# A minibinder against a bacterial group 1 truncated hemoglobin

Target sequence: MSEGSLFDRLGGRPTFEKVHKVFYDKIYEHPWLAPYFKGVDQKTIENQQTDFMISNMGGGRVYSGRFPKPAHQHMNISAELFEVRNCLLQDSLKECDIPQELAEQWLKIDYAFKHSLVKSGAHECVKRFFTDEILDFPKPSG

Starting binder sequence: QSEEEKIAKEAIQKALEFYRENGDGNDAFAFLIQLLLEYDISEEYWSIALDLLYDLIEEKEQQ

Structure prediction before any mutation:
């Protein structure tokens, strides 16, 4: 029994919940990222991201949400904004003492969705429903 | 660009076949990710592979 799934090797759901609590605490306080989550309950998004990553790391079929692309179709996520988010995830994994080898695999899986999420501008965004908003916030000064 | 790209394309086709047999897109993505890990595919191909699988699944759902 040298290796289980990534889910098993990471220590199961409690590890994912810990990492995502730290991660979304950082996101909800970030001057550029936080506006994209206005009106979204943090615990709800933590649970969704936890389910998503567990499902993609061999922890069973627990994620039932939309694919990442349509789930973010209303958000003008630039390559730069995605990299900011990626840095916060790196910091969160380190703060939670995730072993480097496992953290690298986590980051690889997360980064794989970059192409599906990143847009060249607001013109590529689509409302998810007719009362939805297109989210496009400028990078803060400084 | 030739051999690793070929292996990545084969992984995408296997994931699409998995989708056709099971009918769940999220499971197909998870399957593709496991293949990309198993085959040790370079990070640069992962994002494109997932996006291509999404497009192929969406085309199927429109038929």
């Amino acid at each position: 029994m040298s290796e289980g799934s990534l889910f098993d090797r990471l220590g199961g759901r409690p590890t994912f919940e810990k990492v995502h609590k730290v991660f979304y605490d950082k996101i909800y306080e970030h001057p550029w990222l936080a506006p994209y989550f206005k009106g979204v309950d943090q615990k709800t998004i933590e649970n969704q991201q936890t389910d998503f990553m567990i499902s993609n790391m061999g922890g069973g079929r627990v994620y039932s949400g939309r694919f990442p692309k349509p789930a973010h179709q209303h958000m003008n996520i630039s390559a730069e904004l995605f990299e900011v988010r990626n840095c916060l995830l790196q910091d969160s994994l380190k703060e939670c003492d995730i072993p480097q080898e496992l953290a690298e695999q986590w980051l690889k899986i997360d980064y794989a969705f970059k192409h599906s999420l990143v847009k060249s501008g607001a013109h590529e965004c689509v409302k998810r429903f007719f009362t939805d908003e297109i989210l496009d916030f400028p990078k803060p000064s400084g | 660009q030739s051999e690793e790209e070929k292996i990545a394309k084969e992984a995408i086709q296997k994931a699409l076949e998995f989708y056709r047999e099971n009918g769940d897109g999220n499971d197909a993505f998870a399957f593709l990710i496991q293949l990309l890990l198993e085959y040790d595919i370079s990070e640069e191909y992962w994002s494109i592979a997932l996006d291509l699988l999404y497009d192929l699944i969406e085309e199927k759902e429109q038929q």

The site on the hemoglobin combined a helical surface, including I109, A112 and F113, with a loop carrying R61, Y63, G65 and F67. Target K69, K108 and H115 added basic and polar groups. The 63-residue binder met this site mainly through helices 2 and 3. Below, residues belong to the binder unless marked as the target's.

All structures and effects on binding were a model's predictions, and none was measured.

## Helices 2 and 3 along the site

The first step combined I48A and D51L, written from here on as I48->A and D51->L. According to the prediction, they made the binder better at holding the target. On helix 3, D51 had formed a salt bridge with target K69 and hydrogen bonds with target H115 and S116. L51 instead packed against target K69 and H115, suggesting that their carbon-rich parts suited a nonpolar neighbour. I48 had lacked a steady contact, and A48 only grazed target H115. The I41 backbone lost its hydrogen bond to target K108. Both mutations were carried forward, their separate contributions unknown.

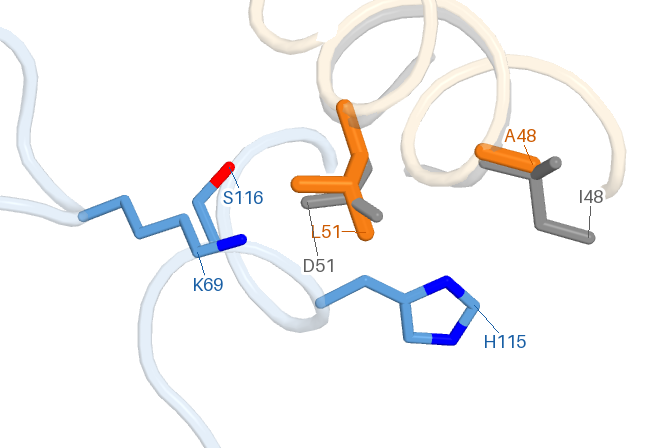
D51->L and I48->A beside target K69, H115 and S116, with old side chains gray, new ones orange and target residues blue. In every panel, a dashed line is a polar contact in that particular model; the text goes by what most predictions agree on, which may be fewer bonds.

The predicted outcome of Q34->V with S47->L was a large loss of engagement. Q34 on helix 2 had hydrogen-bonded to the backbone of target N56, and S47 on helix 3 to that of target A112 and H115. Neither new side chain could make such bonds, and leucine may have been too bulky. The model could not place the variant reliably.

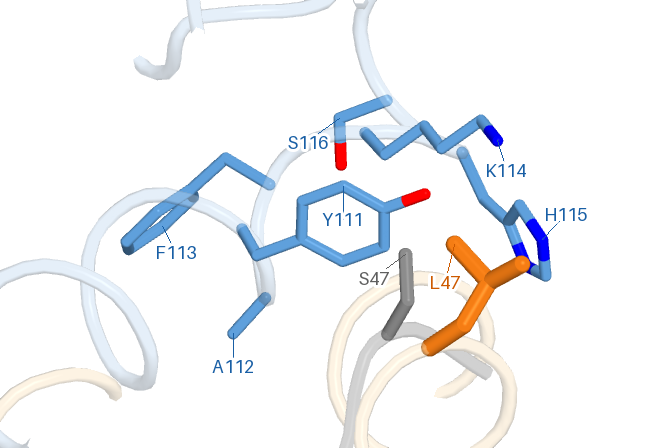
S47->L, laid onto the earlier design's pose, beside target A112 and H115.

By the model's reckoning, the variant with A30->I and Y54->E was a far weaker binder than the running best. A30 on helix 2 had brushed target S55 and N56, while Y54 on helix 3 had rested against target F67, K69 and P70. No dependable arrangement emerged, perhaps because bulk was added at one spot while aromatic packing was removed at another.

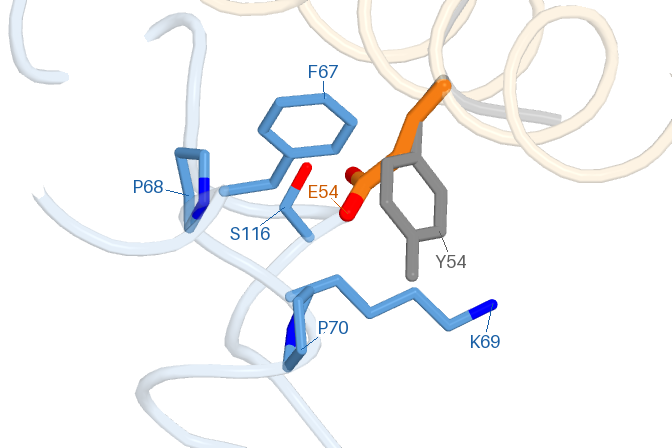
Y54->E beside target F67, K69 and P70.

When F18->N and A30->I were introduced, predicted binding weakened. Position 18 on helix 1 made no lasting target contact before or after. I30 pressed against target S55, where alanine had made only light contact, and S47 gained a hydrogen bond to target H115. Extra contact did not translate into a better design.

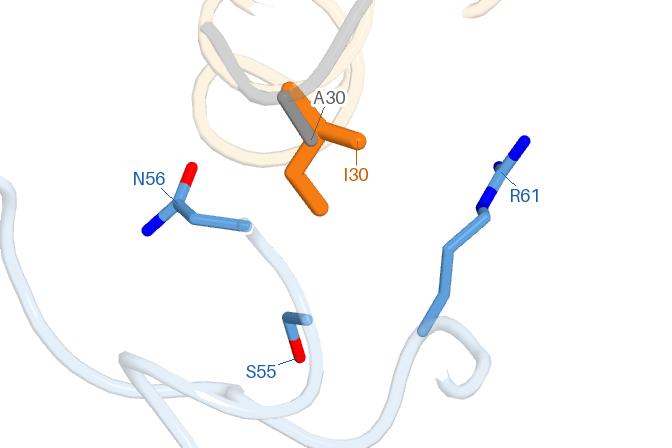
A30->I beside target S55, N56 and R61.

A30->I alone was worth a look, because it impaired modelled binding without a second mutation. I30 again packed on target S55, and the I41 backbone regained its hydrogen bond to target K108. The branched side chain probably fitted poorly so close to this polar patch.

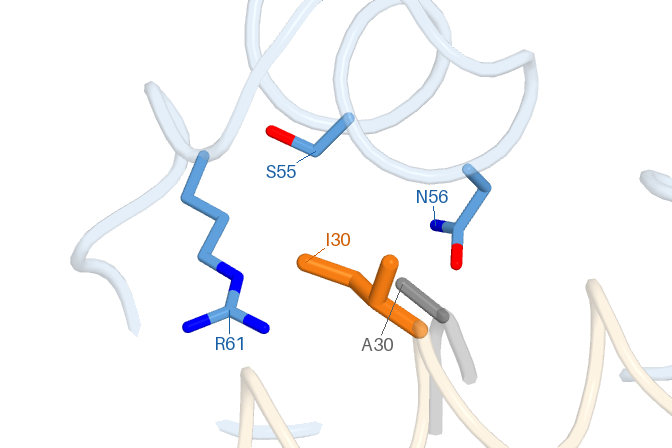
The single mutation A30->I near target S55, N56 and R61.

## The target's loop around Y63 and F67

The N26->F and E43->Q pair seemed to hurt in the prediction. N26 on helix 2 had packed on target Y63 and hydrogen-bonded to the backbone of target G65. F26 spread across target F52, S55, N56, R61, Y63 and F67 but gave up that bond. On helix 3, Q43 kept the contact with target K108 and added target Y111, while shedding a negative charge beside the lysine. Either loss may have outweighed the broader packing.

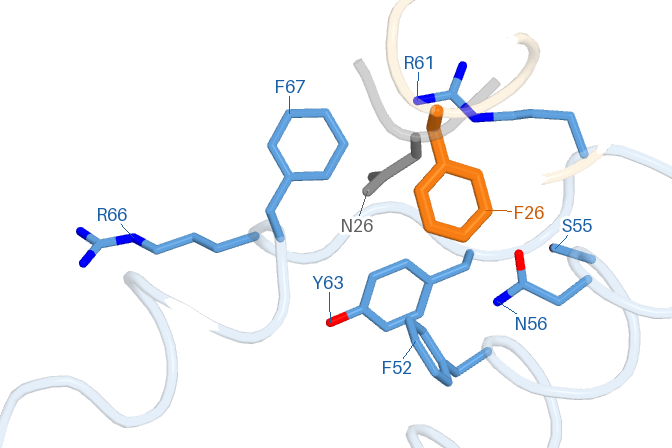
N26->F among target F52, R61, Y63 and F67.

According to the prediction, N26->T with Y54->E made the binder worse at holding the target. T26 only skimmed the site and lacked the bond to target G65, and Q34 lost its bond to target N56. E54 gave up target P70 but still packed on target F67 and K69, adding hydrogen bonds to the target's K69 backbone and S116. I57 also reached target F67, and S47 bonded to the backbone of target K114. The losses on helix 2 plausibly outweighed these gains.

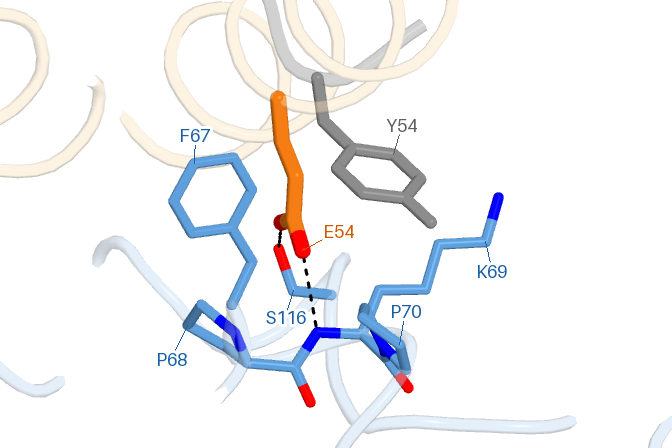
Y54->E near target F67, K69 and S116.

## The target's helix around K108 and I109

The computed outcome of D24->L with W46->Y was a large loss, with no trustworthy placement of the binder. D24, in a loop, had formed a salt bridge with target R61 that leucine could not make. W46 on helix 3 had covered target K108, I109 and A112, a surface that tyrosine's smaller ring might cover less well. Either mutation could have been responsible.

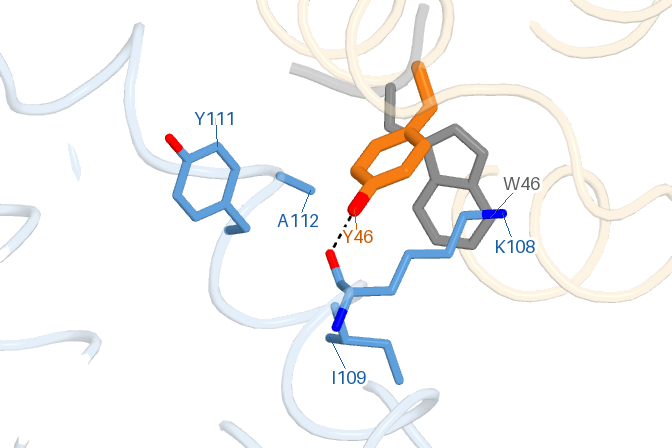
W46->Y beside target K108, I109 and A112.

By the model's reckoning, the I41->K and E43->F variant bound far more weakly than the running best. Loop residue I41 had lightly touched target K108, and E43 had lain against it. Adding a positive charge and removing a negative one near that lysine may have been unfavourable, though the complex was too uncertain to show new contacts.

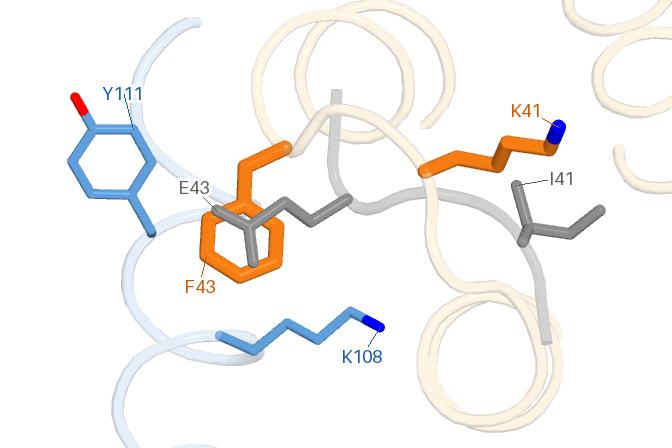
E43->F and I41->K near target K108 and Y111.

When I33->S was introduced, predicted binding weakened sharply, and the model found no convincing fit. From helix 2, I33 had nestled against target N56, I109 and F113. A small polar serine presumably left this largely hydrophobic patch unfilled, marking I33 as a likely anchor.

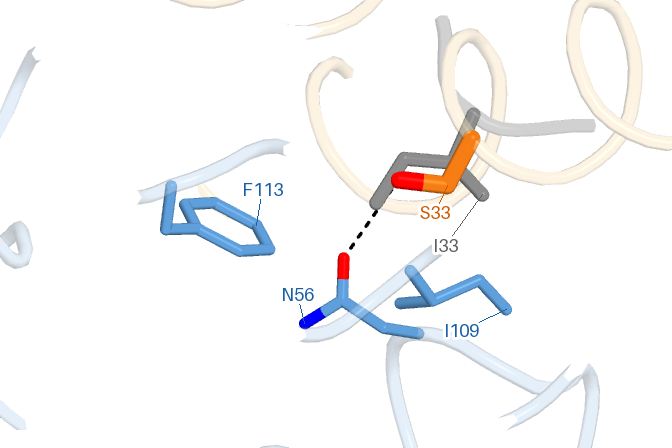
I33->S facing target N56, I109 and F113.

## The target's surface from R61 to P70

F29->I with Y54->E merited a look, because the pair improved modelled binding. On helix 2, F29 had contacted target F67, whereas I29 reached target F113 as well. E54 traded tyrosine's contact with target P70 for target P68, kept target F67 and K69, and hydrogen-bonded to the target's K69 backbone and S116. Elsewhere, N26 gained target F67, L37 gained target I109, and E43 shifted from target K108 to Y111. Y54->E had appeared in two poorer variants, so the gain may have come from I29 or from the combination. Both mutations joined the running best.

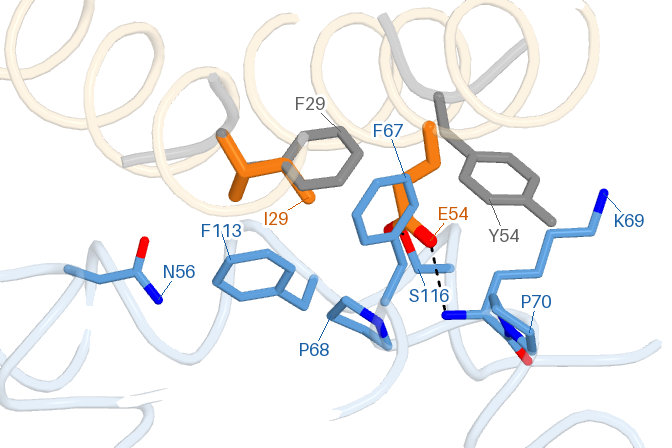
Y54->E and F29->I beside target F67, P68, K69, F113 and S116.

The D27->E and E54->V pair seemed to hurt badly, leaving no reliable predicted complex. D27 on helix 2 had formed a salt bridge with target R61, and glutamate kept the charge on a longer arm. Valine could not reproduce the side-chain hydrogen bonds of E54, a plausible cause that this step did not isolate.

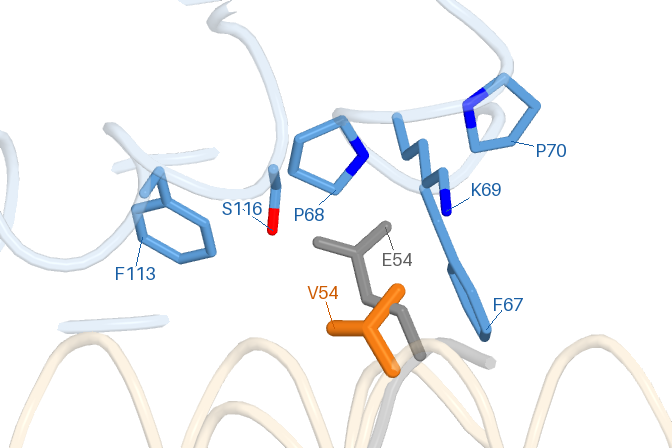
E54->V near target F67, K69 and S116.

According to the prediction, D27->G with E58->I gave the binder a better hold on the target. G27 lost contact with target R61, but D24 formed a salt bridge to that arginine and may have compensated. On helix 3, E58 had touched target F67, while I58 packed on both target F67 and P70, nonpolar rings that should suit isoleucine. The two mutations were carried forward together.

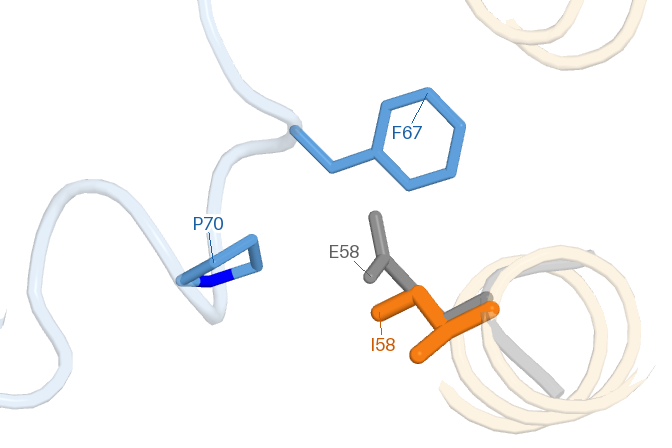
E58->I beside target F67 and P70.

The predicted outcome of N26->M was a loss of engagement. Methionine kept target Y63 and F67 and added target F52, but the hydrogen bond to target G65 disappeared. D24 gained packing on target R61, and E54 lost it on target P68. Phenylalanine, threonine and methionine had all lacked the same bond, suggesting that it mattered more than added surface.

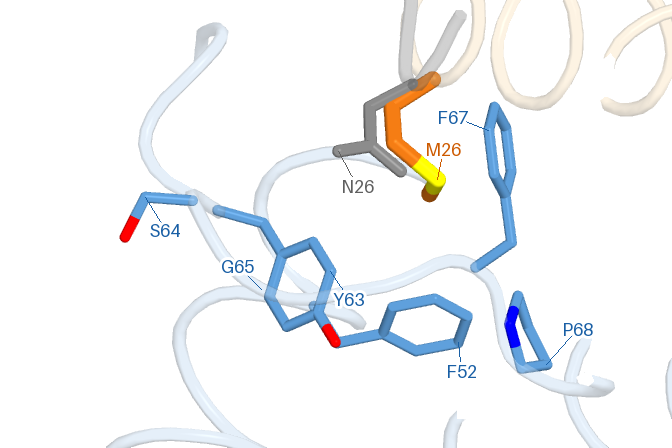
N26->M near target F52, Y63, G65 and F67.

## Helix 2 and the interface margins

By the model's reckoning, the A30->G and L36->Y variant was a much weaker binder than the running best. G30 brushed target S55 and N56 as alanine had, and Y36 just reached target K108, where leucine had had no steady partner. These contacts did not explain the drop. Glycine may have destabilized helix 2, or tyrosine may have disturbed the binder's own packing.

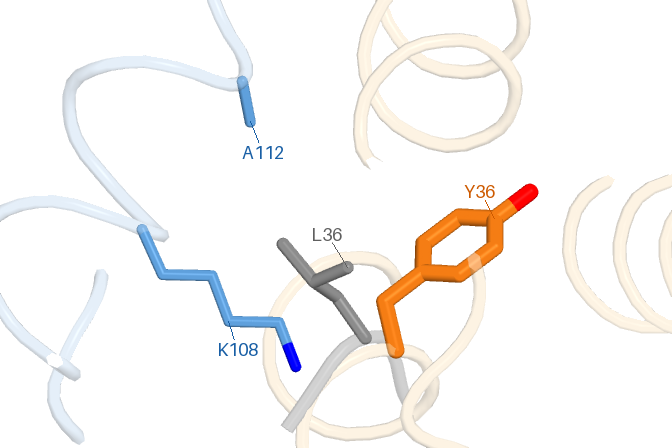
L36->Y near target K108 and A112.

When F31->K was introduced, predicted binding improved, and the mutation was kept. Neither side chain at this helix 2 position contacted the target consistently, and L37 lost its packing on target I109, so the contacts offered no explanation. If the position was exposed to solvent, lysine may simply have suited it better.

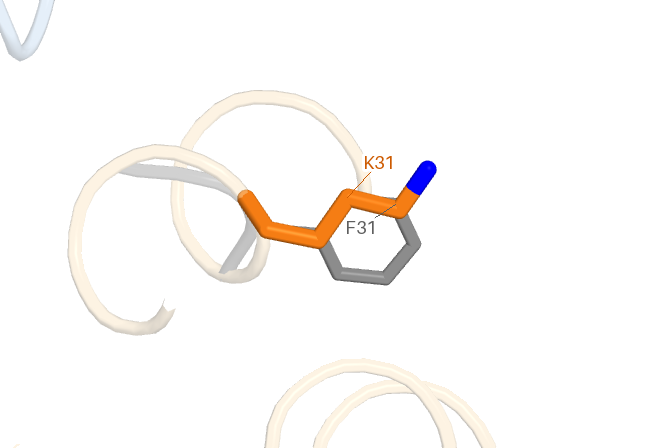
F31->K, with no target residue close enough to be drawn.

N26->M with A30->I deserved a look, because together they greatly impaired modelled binding. M26 lay against target F52, R61, Y63 and F67 without asparagine's bond to target G65, and I30 pressed on target S55, which alanine had only grazed. I33 lost target N56, L37 regained target I109, and E43 moved from target K108 to Y111. Each mutation had been unfavourable alone, and their costs appeared to accumulate.

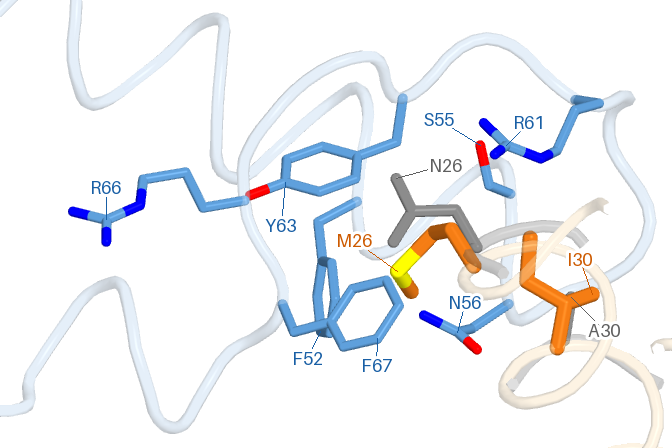
N26->M and A30->I among target F52, S55, R61, Y63 and F67.

## The whole interface

The best design overall carried D27->G, F29->I, F31->K, I48->A, D51->L, Y54->E and E58->I. It was predicted to bind far better than the starting design, with a confidently modelled interface.

Final binder sequence: QSEEEKIAKEAIQKALEFYRENGDGNGAIAKLIQLLLEYDISEEYWSAALLLLEDLIIEKEQQ

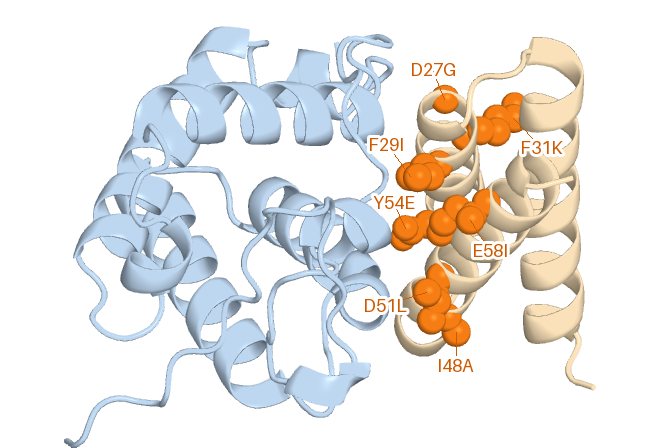
The final complex, with the target pale blue, the binder pale orange and side chains that differ from the start as orange spheres.

The predictions favoured a hydrophobic centre, with I29, I33, W46 and L50 covering target F67, I109, A112 and F113. Of these, I33 had the most direct support. Nonpolar side chains also extended along helix 3, with L51 against target K69 and H115, I57 against target F67, and I58 against target F67 and P70.

Around that centre, they favoured polar groups that could reach the target's backbone: N26 to target G65, S47 to target A112 and H115, and, in the company of I29, E54 to target K69. Acidic D24 and D55 paired with target R61 and K69 respectively, and E43 sat beside target K108. Position 30 fared best as alanine, and position 31 did better as lysine than as phenylalanine.

The predictions argued most directly against a small polar residue at 33, branched bulk at 30, and trading the hydrogen bond of N26 for more packing. From paired mutations only, they also cautioned against nonpolar replacements at 24, 34, 47 or 54, a smaller ring at 46, more positive charge near target K108, and glycine at 30 with tyrosine at 36.